# Designing a nanobody against a LytTR-type domain

The target is an HTH LytTR-type domain-containing protein from Eubacteriales.

Target sequence: MRYTINQINKGEDELILYYKEKNPEVEAVLLFMDKRQRKLIGRKNDETIVFTPEEILYVEKVDNKTFVYTDDNEIQVDMSLYSIELFLDDESYFRCSKSMIINVNKVEKLKSMPSNRIDATLVSGEHIIISRTYASDFRKLLKGERE

Starting nanobody, numbered sequentially along the chain: QVQLQESGGGLVQAGGSLRLSCAASGRTGIFLYMGWYRQAPGKEREFVATISRSGRTDYADSVKGRFTISRDNAKNTVYLQMNSLKPEDTAVYYCAALVGFEGLEPPTYPSDMEYWGQGTQVTVSS

In silico complex, binder last:
Amino acid sequence: MRYTINQINKGEDELILYYKEKNPEVEAVLLFMDKRQRKLIGRKNDETIVFTPEEILYVEKVDNKTFVYTDDNEIQVDMSLYSIELFLDDESYFRCSKSMIINVNKVEKLKSMPSNRIDATLVSGEHIIISRTYASDFRKLLKGERE
Amino acid sequence: QVQLQESGGGLVQAGGSLRLSCAASGRTGIFLYMGWYRQAPGKEREFVATISRSGRTDYADSVKGRFTISRDNAKNTVYLQMNSLKPEDTAVYYCAALVGFEGLEPPTYPSDMEYWGQGTQVTVSS
């Protein structure tokens, strides 16, 4: 890939990508541009929806499909939970089970439950149960005790 | 160890403004609540304002409409914008933080808070 870097005196900073085919090098640059804009793309009823990480309440994997839940939408995305974790790169998005990620910035209340589980109430009023397997790591995250 | 550090206090004339900041450092986790409390000479520490991690705010009646609390979760920092200051606002202002585990209601009592700063003096002259 050929590139040119110019410093400008006025106007806004700009990045322009010209490409013939999406090869691995082009895909790496597109990923960088998407991360910088911090936008995610999904579908609801065959309509394309663009959303931001800050809009996410939680993410759930159901029948090998990944759904992102916001205040207003249930959005299907073409990303694994692992890929979403890597994109977000932020421990406030906590993997709370094999099939779910919660946005801790959207948690309003926390309550201990029997069997060492945690009930997280989101700002939507929804309850997300953090299972025993994940609860210890979640408590460590909240108290700043994670490595 | 969590350390809270206030800044932005000082001397100001009545009607003036100050902006307080409080940054958390050390082994900080995730605080569901951060807030401001104040203590005037000879009085008990009293509630001023709190803000949840999702941005919900509560204020003491004496400061509503004049003070605004905000926070930056990425910086573990809470702010208090104080406008239309009165001599009655003269106090040491303390930053406080609470993880908020166990389903607590929004905290308003000093005894609800887990971590405290050292305080910053605000003096409002007439």

Every structure and binding outcome here comes from computation, and none has been measured in the lab.

## 1. I30->P/R53->N

Q: Would I30->P/R53->N disrupt binding to the target?

A: Yes, predicted binding is severely disrupted, and the starting design remains the baseline. Binder I30 rests against target V104, L141 and L142 and forms a backbone hydrogen bond with L142, while binder R53 hydrogen-bonds to target N105. The candidate has no reliable pose. Proline lacks a backbone NH and restricts loop shape, which could spoil the pairing with L142.

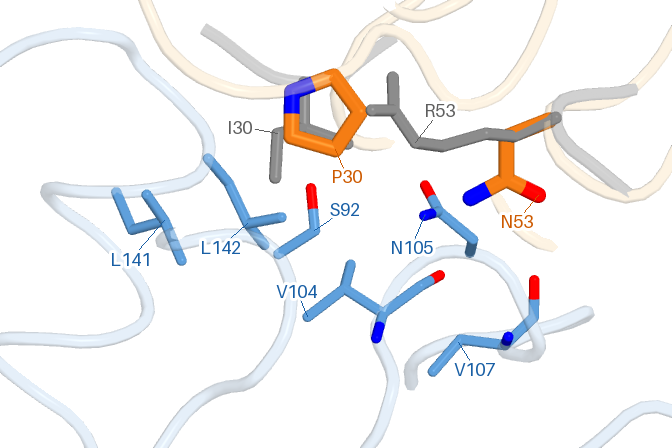
I30->P/R53->N overlaid on the baseline pose, with old side chains gray, new ones orange and target residues, including V104, N105 and L142, blue. Each close-up shows one of several predicted models, with close polar atoms joined by dashes; only those that persist from model to model count as bonds in the text.

## 2. I30->R/F101->I

Q: Is I30->R/F101->I positive, negative or null for affinity?

A: Strongly negative, the prediction says, with no dependable placement on the target. Arginine brings charge to I30's hydrophobic site, and isoleucine removes the binder ring that lies against target L110, I118 and R139. Either could be responsible.

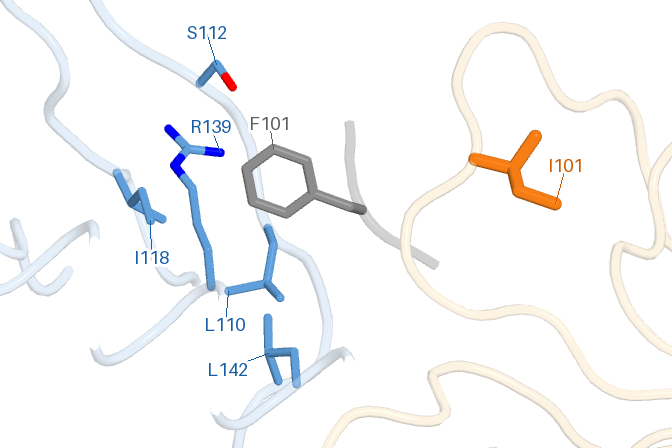
F101->I overlaid on the baseline pose beside target L110, I118 and R139.

## 3. R27->E/L32->I

Q: Does the R27->E/L32->I candidate hold onto the target as well as before?

A: No, its predicted hold is far weaker, and its pose is uncertain. In the baseline, binder R27 hydrogen-bonds to the backbone of target G144 and E145, and binder L32 touches target L110. Glutamate might be repelled by E145, while isoleucine branches closer to the backbone and may fit less well.

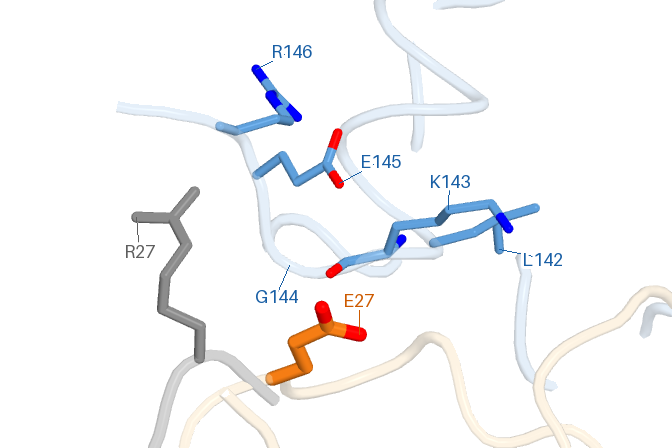
R27->E overlaid on the baseline pose near target G144 and E145.

## 4. I30->L/G100->W

Q: Which direction does binding move with I30->L/G100->W?

A: Upward in the prediction, so this becomes the baseline. Binder L30 keeps isoleucine's contacts. In CDR3, G100 only grazes target L110, whereas W100 lies against L110, I118, R139 and L142. Binder F101 gives up its contacts with that patch, and binder E102 gains one with target K111. Tryptophan plausibly covers this largely nonpolar surface better, though L30 may contribute too.

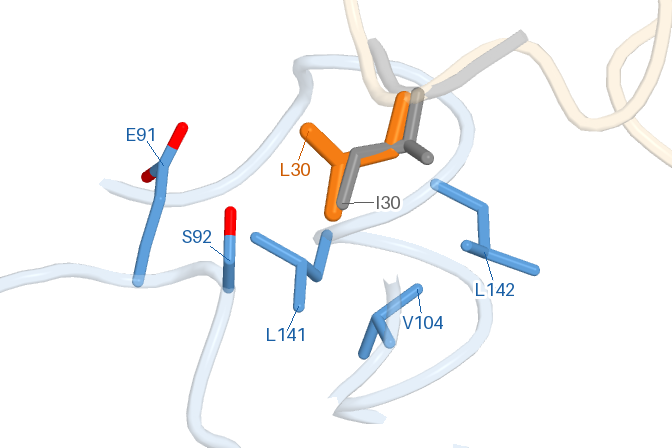
I30->L beside target V104, L141 and L142.

## 5. L30->R/W100->F

Q: Would L30->R/W100->F disrupt binding?

A: Yes, modelled binding falls sharply, leaving no trustworthy pose. Arginine again puts charge where the baseline meets target V104, L141 and L142. Phenylalanine may cover less of W100's patch, but this pairing cannot show whether the smaller ring alone is tolerated.

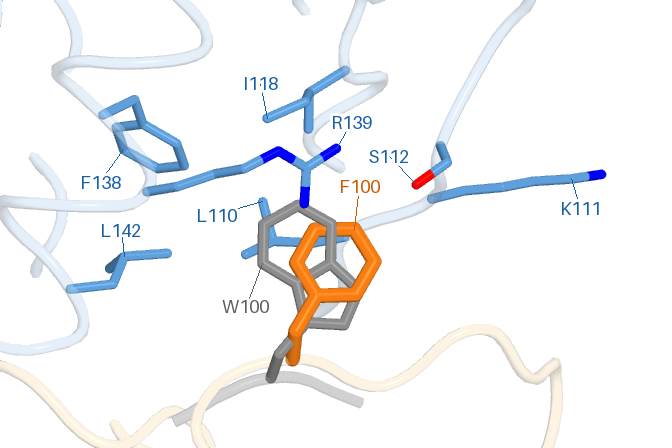
W100->F among target L110, I118, R139 and L142.

## 6. R27->Q/E102->L

Q: How does R27->Q/E102->L rate for affinity: positive, negative or null?

A: Negative by a wide computed margin, with no settled pose. Binder R27 now hydrogen-bonds to the backbone of target G144 and R146. Binder E102 touches target K111 and hydrogen-bonds to the side chain and backbone of target S112. Leucine's side chain cannot make such bonds, and glutamine lacks arginine's reach, so both ends of the interface may suffer.

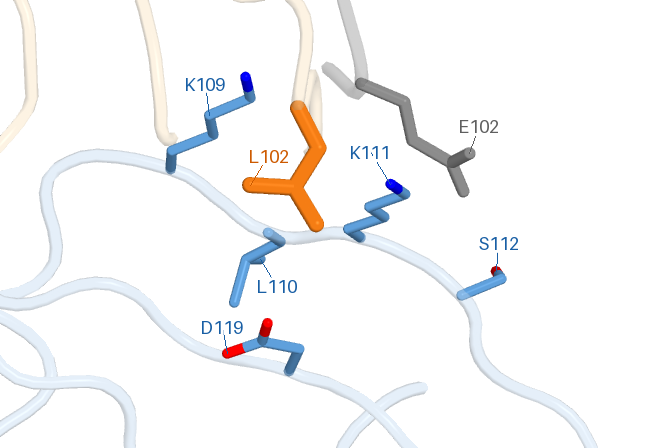
E102->L overlaid on the baseline pose near target K111 and S112.

## 7. L30->Y/R53->K

Q: Does L30->Y/R53->K hold on as well as the baseline?

A: No, it is predicted to hold much less well and cannot be placed reliably. Tyrosine may be too bulky for L30's site by target L141 and L142. Lysine keeps R53's charge but may not reproduce its fit against target V104 or its hydrogen bond to N105.

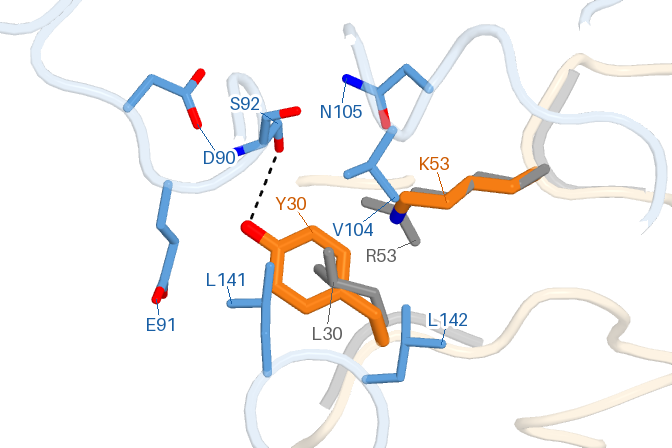
L30->Y/R53->K near target V104, N105, L141 and L142.

## 8. L30->Q/L32->Y

Q: Which way does binding move with L30->Q/L32->Y?

A: Steeply downward in the model, with no convincing pose. Glutamine is near leucine in size but polar, probably a poor match for position 30's oily surroundings. Binder L32 sits against target V107 and L110, where a tyrosine ring could be crowded.

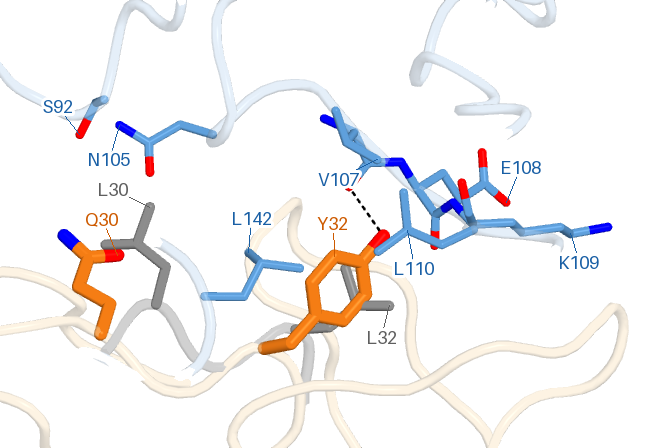
L30->Q/L32->Y near target V107, L110 and L142.

## 9. Y33->N/R53->W

Q: Would Y33->N/R53->W disrupt binding?

A: Yes, a large loss is predicted, and the bound arrangement is unclear. Binder Y33 only brushes target E108, though it may support the nanobody's own loops. Replacing flexible R53 with a rigid, bulky ring could disturb the fit at target V104 and N105.

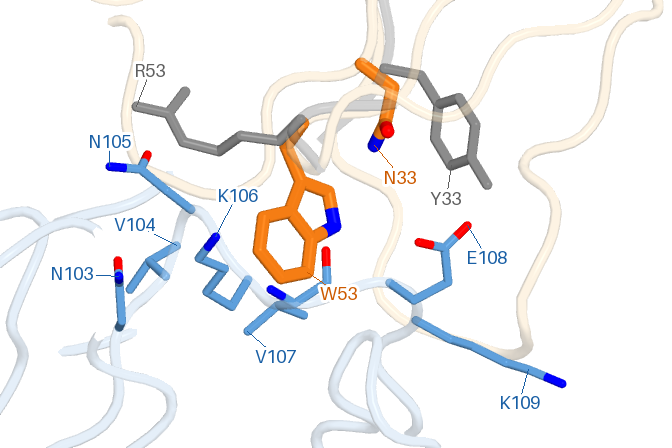
Y33->N/R53->W overlaid on the baseline pose near target V104, N105 and E108.

## 10. R53->I/L104->P/Y109->S

Q: Is R53->I/L104->P/Y109->S positive, negative or null for affinity?

A: Positive, by prediction, and all three replacements enter the baseline. Binder I53 loses arginine's hydrogen bond but still rests on target V104 and N105, where a compact hydrophobic group may suit the valine. Binder L104 only skims target K109, and binder P104, Y109 and S109 make no lasting contact.

Elsewhere, binder L30 gains contact with target S92, while binder R27 and E102 lose hydrogen bonds to the target backbone at G144 and S112, respectively. These mixed changes do not clearly explain the gain.

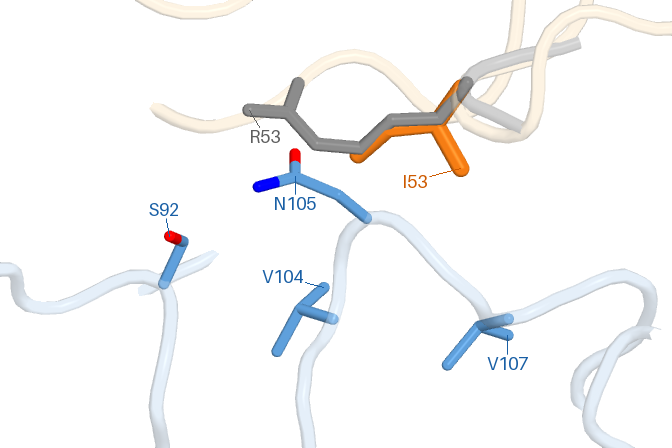
R53->I beside target V104 and N105.

## 11. G29->L/L30->R/W100->E

Q: Does G29->L/L30->R/W100->E hold the target as well as before?

A: No, its computed hold is far poorer, and no credible pose emerges. Charges replace binder L30 and W100, which between them cover target V104, L110, I118, L141 and L142. Burying charge there is probably costly. Binder G29 lightly touches target L141 through G144, where leucine may lack room.

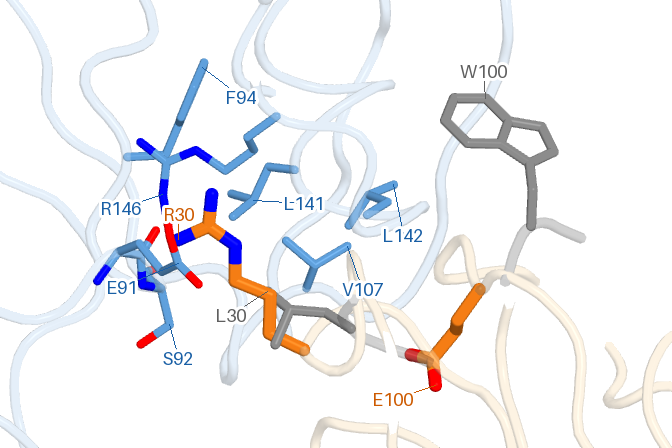
L30->R/W100->E overlaid on the baseline pose near target S92, L141 and L142.

## 12. T28->V/W100->S

Q: Which direction does binding take with T28->V/W100->S?

A: Far downward, the model predicts, with the pose left uncertain. Binder T28 hardly meets target G144, whereas W100 covers target L110, I118 and L142. Serine is too small to span that patch, making it the likelier cause, although valine also removes T28's hydroxyl.

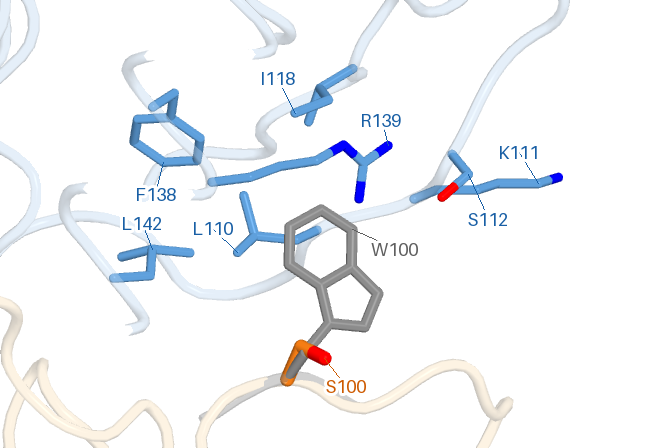
W100->S overlaid on the baseline pose near target L110, I118 and L142.

## 13. R27->D/R56->Q

Q: Would R27->D/R56->Q disrupt binding?

A: Yes, binding is expected to be much weaker, and no reliable pose is found. Glutamine cannot keep R56's salt bridge to target E108. Binder R27 now only grazes target K143 and G144, but aspartate could bring negative charge close to target E145.

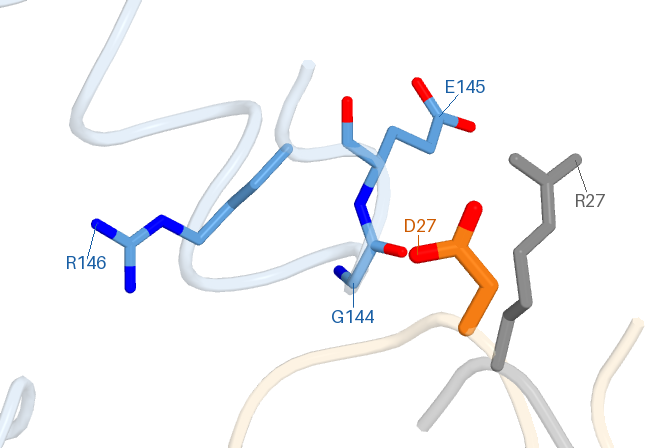
R27->D overlaid on the baseline pose near target G144, E145 and R146.

## 14. L30->Y/I53->H/W100->Y

Q: How does L30->Y/I53->H/W100->Y rate: positive, negative or null?

A: Heavily negative for predicted affinity, with no clear placement. Binder L30 and W100 flank target L142, and binder I53 meets target V104 and N105. Each becomes more polar and changes shape, so the blame cannot be assigned to just one.

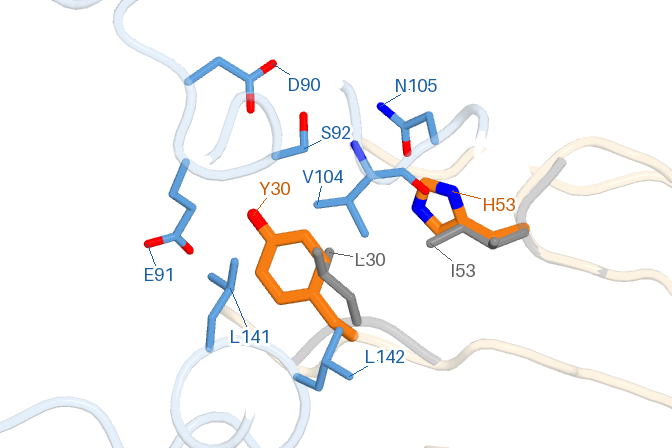
L30->Y/I53->H near target S92, V104, N105 and L142.

## 15. R27->F/R56->S

Q: Does R27->F/R56->S hold on as well as the baseline?

A: Yes, and even better in the prediction, so both replacements are kept. Binder F27 settles against target K143, which R27 only brushes, perhaps using the lysine's hydrocarbon stem. Binder S56 trades the salt bridge with target E108 for a hydrogen bond. Binder T28 and E102 also pick up hydrogen bonds to the target backbone at G144 and S112, respectively, and W100 regains target R139. The whole interface may be seated better.

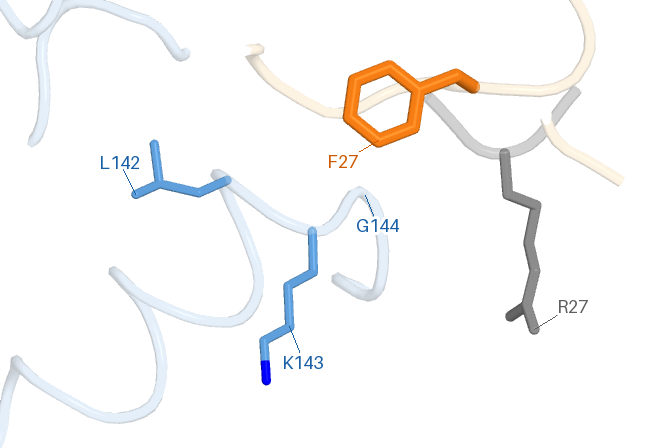
R27->F beside target L142, K143 and G144.

## 16. E102->H/P104->A

Q: Which way does binding move with E102->H/P104->A?

A: Sharply downward, as computed. Binder E102 lies against target K111 and S112 and hydrogen-bonds to S112, but H102 makes no persistent contact. Binder position 104 just skims target K109 as either proline or alanine, so losing glutamate is the likelier explanation.

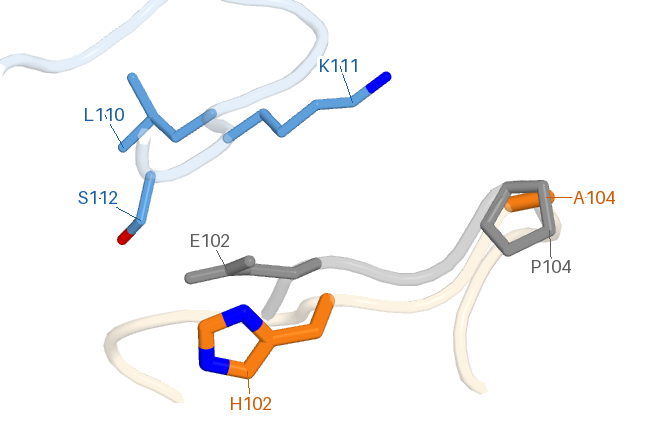
E102->H/P104->A near target L110, K111 and S112.

## 17. L30->V/S56->R

Q: Would L30->V/S56->R disrupt binding?

A: Yes, predicted binding weakens, and the baseline stands. Binder V30 keeps its contact and backbone bond with target L142 but loses target S92, V104 and L141. Binder W100 also loses target F138 and R139. R56 restores the salt bridge to target E108, yet the pair is a net loss, possibly because valine is too short.

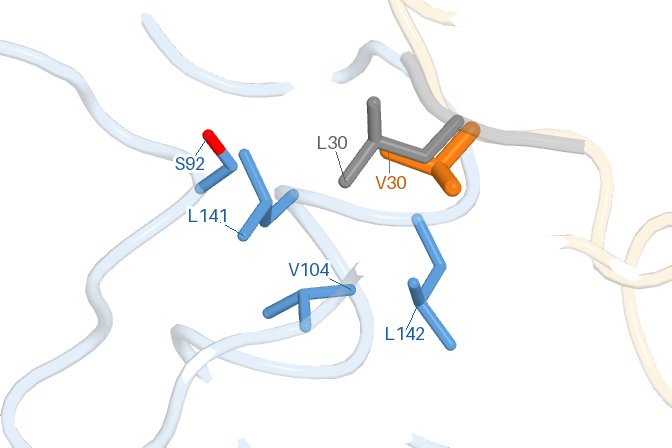
L30->V beside target S92, V104, L141 and L142.

## What this target wants

The best design is candidate 15, predicted to bind far better than the start. It carries R27->F/I30->L/R53->I/R56->S/G100->W/L104->P/Y109->S.

Final sequence: QVQLQESGGGLVQAGGSLRLSCAASGFTGLFLYMGWYRQAPGKEREFVATISISGSTDYADSVKGRFTISRDNAKNTVYLQMNSLKPEDTAVYYCAALVWFEGPEPPTSPSDMEYWGQGTQVTVSS

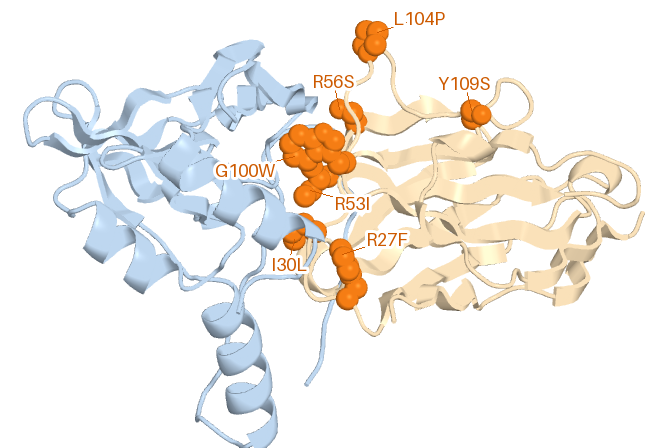
The final complex, with the target pale blue, the binder pale orange and side chains that differ from the start as orange spheres.

Every candidate combines replacements, so preferences at single positions are inferences. The predictions favor a hydrophobic core around target L142. Leucine at binder position 30 reaches target S92, V104 and L141 while pairing with L142's backbone. Tryptophan at binder 100 spans target L110, I118, F138, R139 and L142. Binder L32, I53 and V99 extend this nonpolar surface, and F27 meets target K143 at the edge.

Around that core, the predictions favor hydrogen bonds: binder E102 to target S112, binder S54 and S56 to target E108, binder T28 to target G144, and framework N73 to target N105. A salt bridge to E108 appears optional.

In the binder, they argue against proline or charged, polar, aromatic or shorter side chains at 30, smaller replacements for W100, acidic residues at 27, aromatic rings at 53, and giving up the glutamate at 102.